Mutating a nanobody against a peptide deformylase

Target, peptide deformylase from the Microgenomates group: MRKSILSVPNPILRAKSIAVDPKKDASLIKKYSADLEETLSKKNKPKGVGLSMPQIGKNVRIFSTLLPPSINVADSGRPPKDDSDDVEGESVLTTYLNPVILETSKEFTFGPNPKEPLLEGCLSIPSIYGPVPRYTWVRLFYLTPDFKTQEGIFHGFFGRVIQHEFDHLEGILFTDYVLKHKLPLYEMHGKTMKEIDPNIAKSF

Starting nanobody, numbered sequentially along the chain: EVKLVESGGGLVQPGGSLRLSCAASGSFFFIREMGWYRQTPGKQRDLVADIDYDGDTDYGDSVKGRFTISRDNTKNTVYLQMNSLKPEDTAVYYCYGQPFWGPPYWGQGTQVTVSS

Predicted starting complex, target first:
Amino acid sequence: MRKSILSVPNPILRAKSIAVDPKKDASLIKKYSADLEETLSKKNKPKGVGLSMPQIGKNVRIFSTLLPPSINVADSGRPPKDDSDDVEGESVLTTYLNPVILETSKEFTFGPNPKEPLLEGCLSIPSIYGPVPRYTWVRLFYLTPDFKTQEGIFHGFFGRVIQHEFDHLEGILFTDYVLKHKLPLYEMHGKTMKEIDPNIAKSF
Amino acid sequence: EVKLVESGGGLVQPGGSLRLSCAASGSFFFIREMGWYRQTPGKQRDLVADIDYDGDTDYGDSVKGRFTISRDNTKNTVYLQMNSLKPEDTAVYYCYGQPFWGPPYWGQGTQVTVSS
């Protein structure tokens, strides 16, 4: 079932999420995963690239991404030109149960161009964007909705989305980094971007 | 920095065809949607066509069946094939690019004039 996406301020977005237990709650976990996947895949204006269960009202350790696998590359990397037919694949919907970050890069990034940071957004913080330092890669352990173990290394923009969604399970919003690092915050008004007072995010 | 460079505009007779292209530079930045808006003097920009990273298209009602949008993700380039052009298609055509996260980028515009 498609669910409403919660917006800040909401205490559910600030709570830490609890692990799911496949042995006790298999049917409920499959329902949660289906609701999350439908909600993410049917989101328009704007389309989402990731969504976590707290954003649809449940503090459980599940999130989904909707991204082309070909973009799982370092910020400096591009898909190989020699292998053009496979590197532009469609967005794939993937769901992660009980994710654990096993390892990270030492380095942080604001995106591939240090003079023009990528601006993160969030479906729970509509129209608000800001730069966020993220690890350049993370190694993630997780379960699939079928309760199979998986491990992956997520780089660049894909890795940025993984870290963003993982933070939701900790009650952490991207605007927390903006405040911590005294970075600018922006709001979209129609087609124009306007710098705003970052302190509005203190109430999120 | 992402920059959008349009090309292919110009003067064409009614019933003619024109092909616009728009290339996005800034190879480190994936663009979710690319497309075209057009603007006549004194009016707001209207959607002509867009195409997302997965190939899904959307067209303005007045151009359906006459215009075809396509995209090369490896070059971050979008193309607009405009057939059966009418004087009403005369406008400045703006390329735009919507990244996966962040605000859209806009090109400088290219003039298309359909005149006998």
């Amino acid at each position: 079932m498609r669910k409403s996406i919660l917006s800040v301020p909401n205490p559910i977005l600030r709570a830490k999420s609890i692990a799911v237990d496949p042995k006790k709650d298999a049917s409920l976990i499959k329902k949660y995963s289906a609701d999350l996947e439908e909600t993410l895949s049917k989101k328009n204006k704007p389309k989402g690239v990731g969504l976590s269960m707290p954003q649809i009202g449940k503090n459980v350790r599940i999130f989904s991404t909707l991204l082309p696998p070909s973009i799982n590359v370092a910020d400096s990397g591009r898909p190989p030109k020699d292998d053009s037919d496979d590197v532009e694949g469609e967005s794939v919907l993937t769901t992660y149960l009980n994710p654990v970050i096993l390892e990270t890069s030492k380095e942080f990034t604001f995106g591939p161009n240090p003079k023009e940071p990528l601006l993160e957004g969030c479906l729970s913080i509509p129209s608000i964007y800001g730069p966020v330092p993220r690890y350049t890669w993370v190694r993630l352990f997780y379960l699939t909705p079928d309760f199979k173990t998986q491990e992956g290394i997520f780089h660049g923009f894909f890795g940025r989305v993984i870290q963003h969604e993982f933070d939701h399970l900790e009650g952490i919003l991207f605007t927390d980094y903006v405040l911590k690092h005294k970075l600018p915050l922006y709001e979209m008004h129609g087609k124009t971007m306007k710098e705003i007072d970052p302190n509005i995010a203190k109430s999120f | 920095e992402v920059k959008l460079v349009e090309s292919g505009g110009g003067l064409v007779q009614p019933g003619g065809s024109l092909r616009l292209s728009c290339a996005a530079s800034g190879s480190f930045f994936f663009i979710r949607e690319m497309g075209w808006y057009r603007q006549t003097p004194g009016k707001q920009r209207d959607l002509v066509a867009d195409i997302d990273y997965d190939g899904d298209t959307d067209y303005g009602d007045s151009v359906k069946g006459r215009f075809t949008i396509s995209r090369d993700n490896t070059k971050n380039t979008v193309y607009l094939q405009m057939n059966s052009l009418k004087p009403e298609d005369t406008a400045v055509y703006y390329c735009y690019g919507q990244p996966f996260w962040g605000p859209p980028y806009w090109g400088q515009g290219t003039q298309v004039t359909v005149s006998s």

All structures and effects here came from a prediction model, not from measurement, and may not reflect real binding.

The Y105W mutant's predicted affinity was lower than that of the starting design, the first reference. Tyr105 in CDR3 had only grazed the target's Glu116, and with tryptophan the model could not place the nanobody reliably. So faint a contact did not explain the loss.

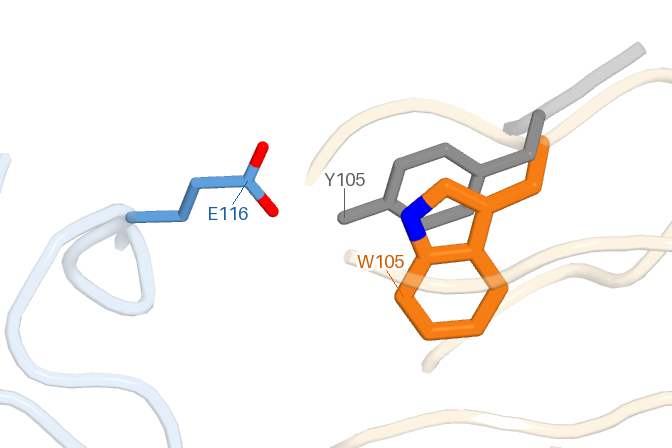
Y105W near Glu116, with the old side chain in gray, the new one in orange and target residues in blue. In every panel, a dashed line is a polar contact in that particular model; the discussion ignores those that don't recur across predictions.

Swapped into the reference, R32G left predicted binding about the same. Arg32 in CDR1 had lain against the target's Lys47 and hydrogen-bonded to its backbone, while glycine made no lasting contact. The nanobody shifted, its Phe30 reaching the target's Phe157 and its Asp54 trading Ser91 for a salt bridge with Lys47, which may have compensated.

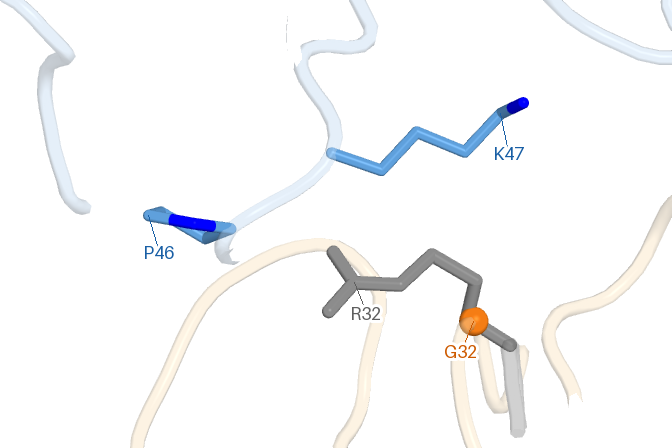
R32G with the target's Pro46 and Lys47.

With F100G, predicted binding improved. Phe100 in CDR3 had sat against the target's Val49, Leu67, Pro68 and Phe157, whereas glycine only skimmed Lys47 to Val49. The pose shifted and the nanobody's Phe30 took over Val49, Leu67 and Pro68, suggesting that this hydrophobic patch was better served from CDR1. This became the reference.

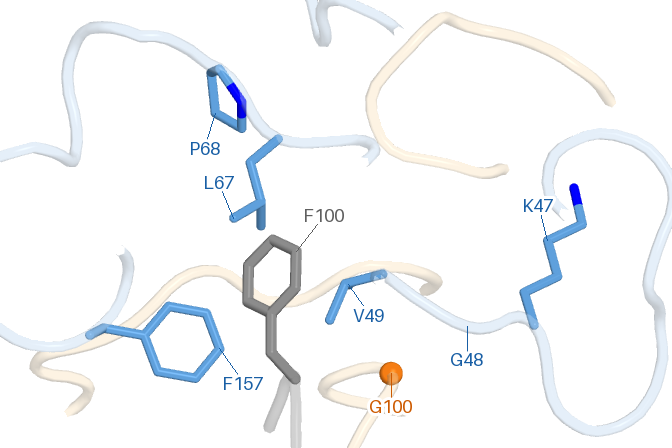
F100G with the target's Val49, Leu67, Pro68 and Phe157.

The G102R mutant's computed affinity was far lower than the reference's. Gly102 in CDR3 had lain just within reach of the target's Leu119, Gly121 and Tyr129, and arginine left no dependable pose. There was probably no room for a long, charged side chain.

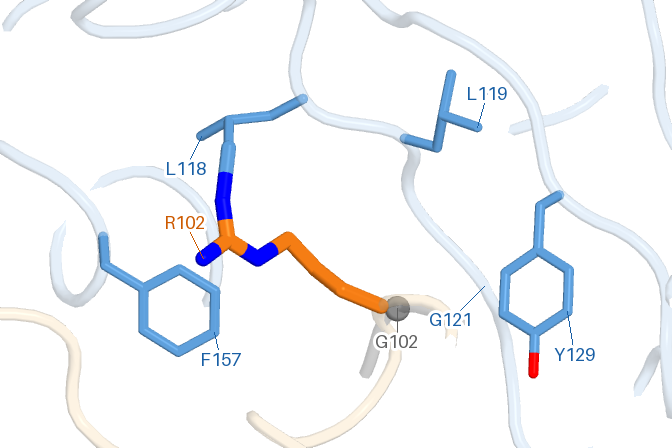
G102R with the target's Leu119, Gly121 and Tyr129.

Introducing F28Y made little difference to modelled binding. Phe28 in CDR1 had rested on the target's Asp75, Gly77 and Pro112, while tyrosine merely brushed Arg78. Those contacts seemed dispensable.

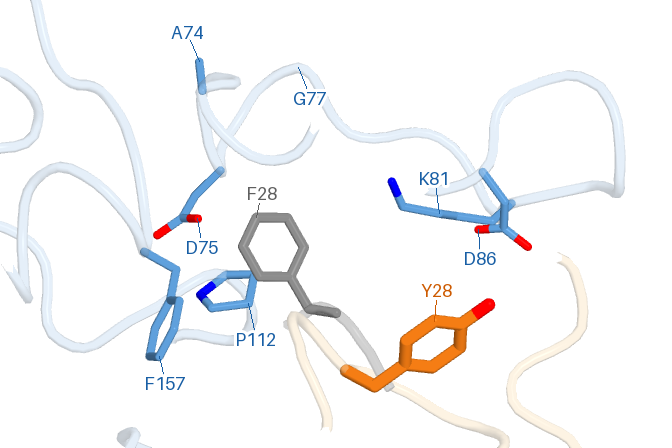
F28Y with the target's Asp75, Gly77 and Pro112.

For D56Y, predicted binding held. Aspartate and tyrosine alike made only glancing contact with the target's Lys47, so this CDR2 position appeared peripheral.

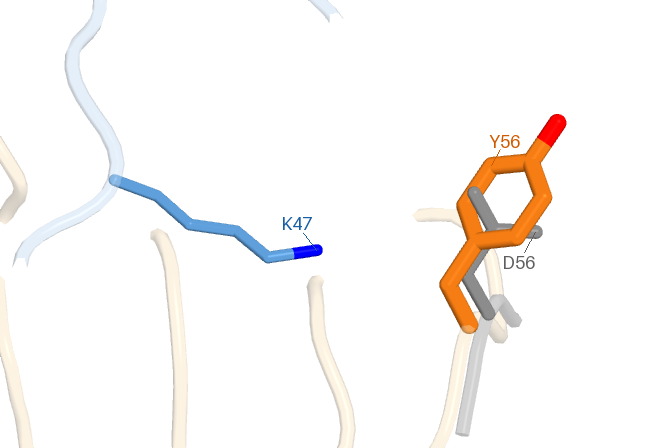
D56Y beside the target's Lys47.

The S27F+D50K mutant's expected affinity was far below the reference's, and its placement was uncertain. Ser27 in CDR1 had hardly reached the target's Arg78, but Asp50 in CDR2 had formed a salt bridge with Lys45. Pointing a lysine at a lysine was a plausible cause, although neither mutation was tested alone.

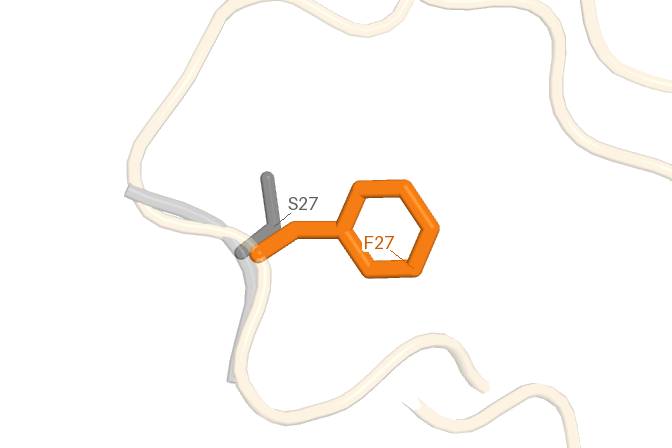
S27F laid onto the earlier design's pose, with no target residue close enough to draw.

Put into the reference, R32N impaired predicted binding. Arg32 had touched the target's Leu66 and Lys47, despite sharing the lysine's charge, and asparagine kept only Lys47. The nanobody's Phe30 also lost Val49 and its Gln98 lost Pro46, which may have outweighed any relief from repulsion.

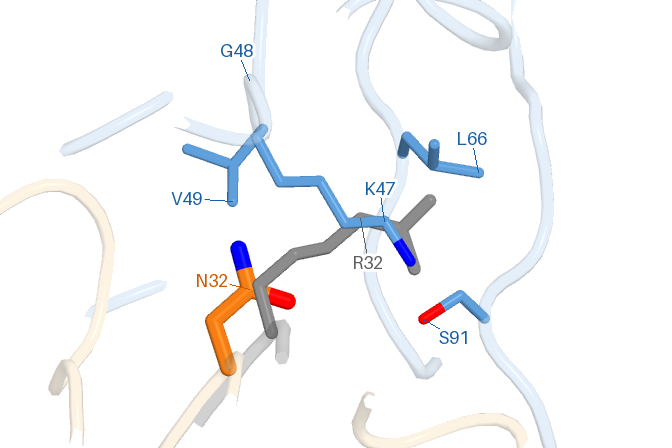
R32N with the target's Lys47, Val49 and Leu66.

With W101M, modelled binding improved. Methionine kept this CDR3 position's contacts with the target's Glu120, Phe157 and Arg160, along with the backbone hydrogen bond to Gly121. It gave up Val49 but reached Val161 and His164, so a flexible hydrophobic chain seemed to fit this pocket better than a rigid double ring. The mutation was carried forward.

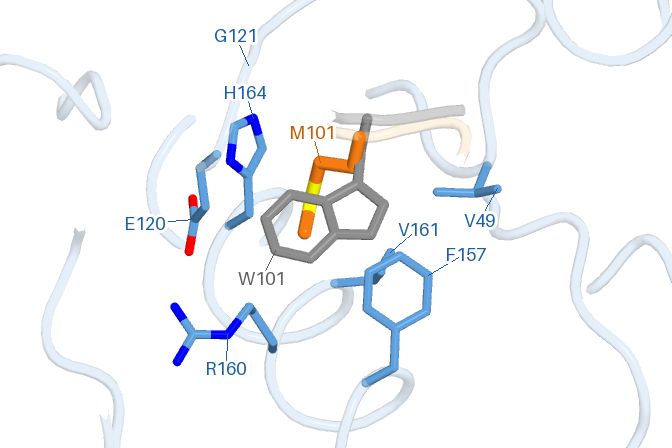
W101M with the target's Glu120, Gly121, Phe157, Arg160, Val161 and His164.

The Y96F+G100N mutant's predicted affinity was much lower than the reference's, with no trustworthy pose. In CDR3, Tyr96 had only grazed the target's Lys45, and Gly100 the stretch from Lys47 to Val49. Asparagine may have crowded the loop, but the two effects could not be separated.

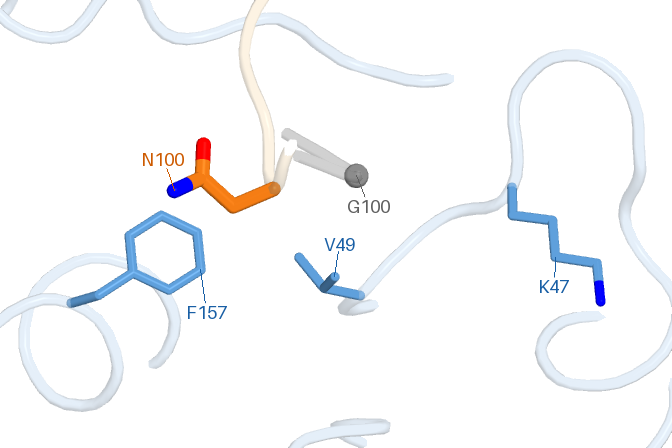
G100N with the target's Lys47, Val49 and Phe157.

Together, G100Y+M101W greatly weakened computed binding. Tyr100 reached the target's Val49, Leu67 and Phe157, and Trp101 occupied the methionine's pocket while also touching Val49. However, the pose moved, and the nanobody's Phe30 lost Leu67 and its Asp52 lost close contact with Lys47. The rings apparently gained contacts at their neighbors' expense.

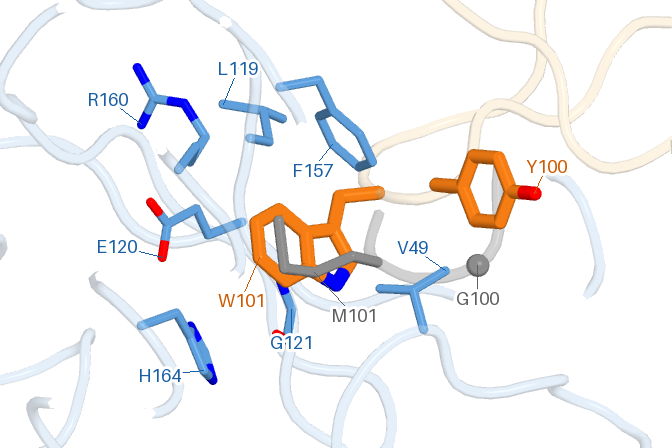
G100Y+M101W with the target's Val49, Glu120, Phe157, Arg160 and His164.

For Y105V, predicted binding held. Neither residue touched the target consistently, so the nanobody's Tyr105 ring seemed unnecessary, even though the larger tryptophan had fared worse.

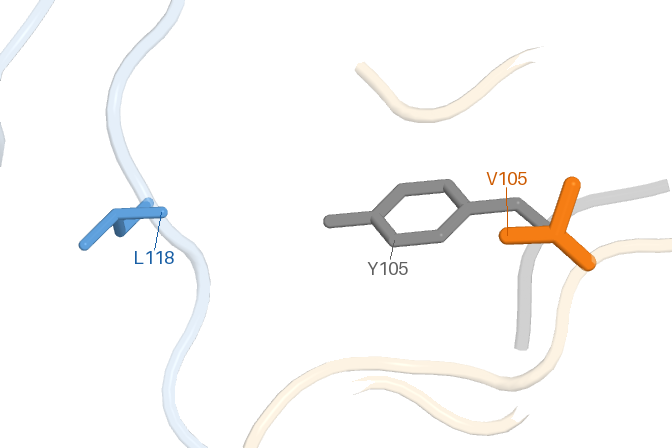
Y105V near the target's Leu118.

The S27N+R32N mutant's predicted affinity was higher than the reference's. Ser27 had touched the target's Pro112, whereas Asn27 lay against Glu116 and hydrogen-bonded to its backbone. Asn32 gave up Leu66 but replaced the like-charge pairing at Lys47 with a backbone hydrogen bond, and the nanobody's Glu33 gained Pro46 and a bond to the Lys45 backbone. R32N alone had fared worse in an earlier reference, so the gain may have depended on Asn27 or the intervening Met101. Both mutations were kept.

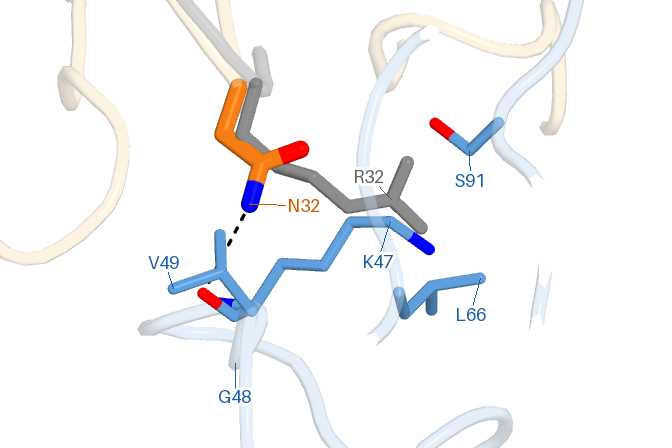
R32N, from S27N+R32N, with the target's Lys47, Val49 and Leu66.

On its own, G100Y sharply impaired modelled binding. Gly100 had only skimmed the target's Val49 and Phe157, and tyrosine left the pose unresolved. As with the other residues tried here, the side chain probably competed for space with the nanobody's Phe30 or strained the loop.

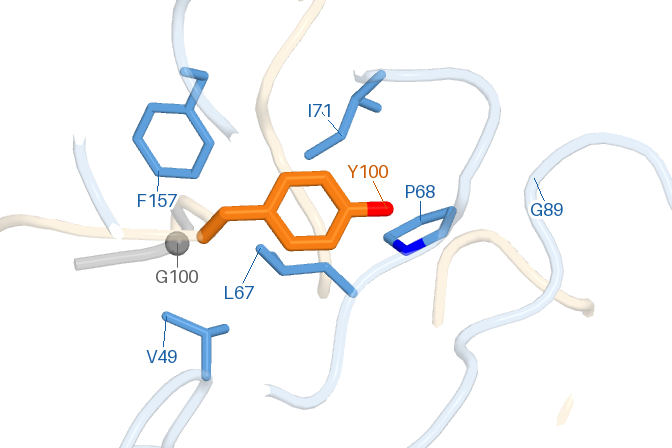
G100Y with the target's Val49, Leu67, Pro68 and Phe157.

With F29I, predicted binding improved. Isoleucine kept this CDR1 position's contacts with the target's Pro112, Leu118 and Phe157 and added Ile71, suggesting that a compact branched chain suited this hydrophobic surface. The nanobody's Gln98 gained a hydrogen bond to the Lys47 backbone, and its Glu33 moved from Pro46 to Asn44. This became the reference.

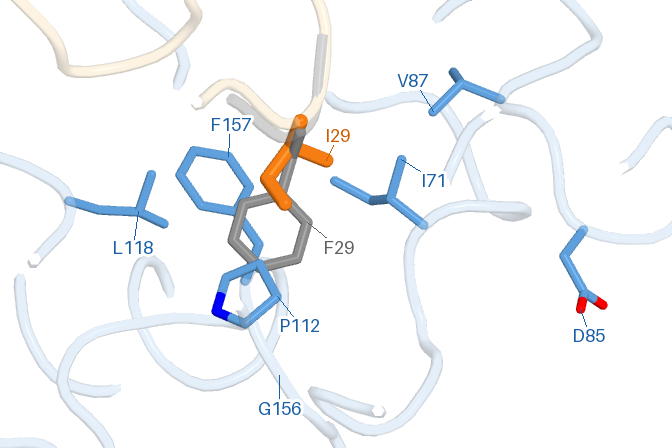
F29I with the target's Ile71, Pro112, Leu118 and Phe157.

The N32D+Y53A mutant's computed affinity was far lower than the reference's. Asp32 lost the hydrogen bond to the target's Lys47 backbone, as might be expected when an amide able to donate one becomes a carboxylate. In CDR2, Tyr53 had rested on Pro68 and Glu90 and bonded to the Gly89 backbone, and alanine kept none of this. Either change, or both, could have been responsible.

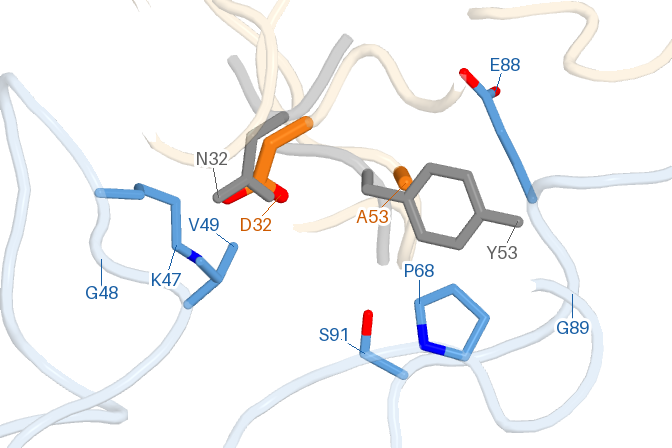
N32D+Y53A with the target's Lys47, Pro68 and Gly89.

Swapped into the reference, D54Q weakened predicted binding. Asp54 in CDR2 had hydrogen-bonded to both the side chain and backbone of the target's Ser91, while glutamine only brushed Ser91, Lys47 and Leu66. The short carboxylate seemed to have the better geometry, and new contacts elsewhere did not make up the difference.

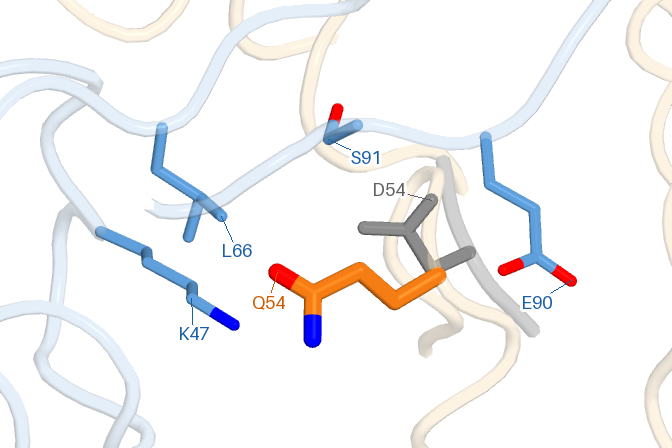
D54Q with the target's Lys47, Leu66 and Ser91.

For Y53E, modelled binding worsened greatly. Glutamate formed a salt bridge with the target's Lys47 and a hydrogen bond to Ser91, but abandoned Pro68, Gly89 and Glu90. The nanobody's Asn32 also lost its bond to Lys47, and its Ile29 lost Leu118. The new polar contacts apparently could not replace the tyrosine's ring and hydroxyl.

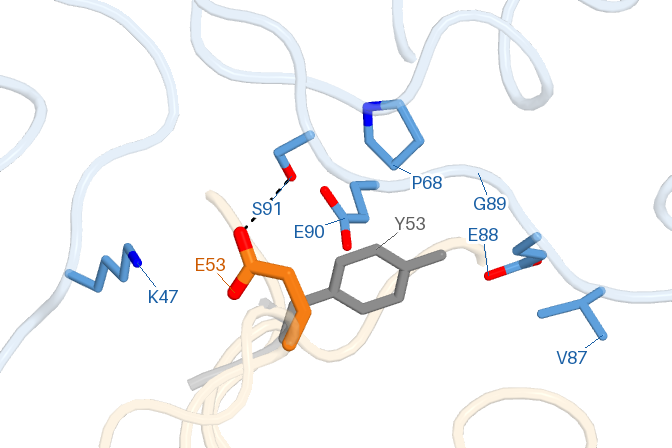
Y53E with the target's Lys47, Pro68, Gly89, Glu90 and Ser91.

The best design overall carried S27N+F29I+R32N+F100G+W101M, with a confidently modelled interface and far better predicted binding than the start.

Final sequence: EVKLVESGGGLVQPGGSLRLSCAASGNFIFINEMGWYRQTPGKQRDLVADIDYDGDTDYGDSVKGRFTISRDNTKNTVYLQMNSLKPEDTAVYYCYGQPGMGPPYWGQGTQVTVSS

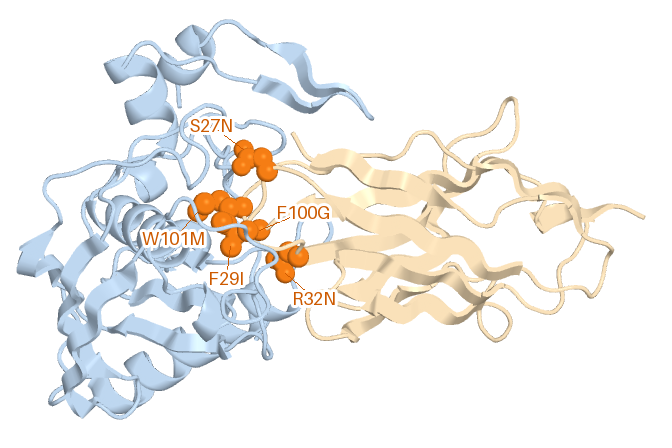
The final complex, with the target in pale blue, the nanobody in pale orange and side chains that differ from the start as orange spheres.

For this target, the predictions favored a well-fitted hydrophobic center. That meant methionine at nanobody position 101 in the pocket lined by Phe157, Val161 and His164, isoleucine at 29 against Ile71 and Leu118, and phenylalanine at 30 over Val49, Leu67 and Pro68, with glycine at 100 and 102 apparently leaving room.

Around that center, they favored hydrogen bonds to the target's backbone, from asparagines at 27 and 32 (a gain seen only as a pair), tyrosine at 53 and aspartate at 54. The nanobody's Asp50, Asp52 and Asp58 paired with the target's Lys45 and Lys47, though their individual value was not isolated. Positions 28, 56 and 105 tolerated some substitution without gain. The predictions argued against bulk at 100 and 102, tryptophan at 105, a longer neutral chain at 54 and losing the ring at 53, and more tentatively against a positive charge facing the target's Lys45.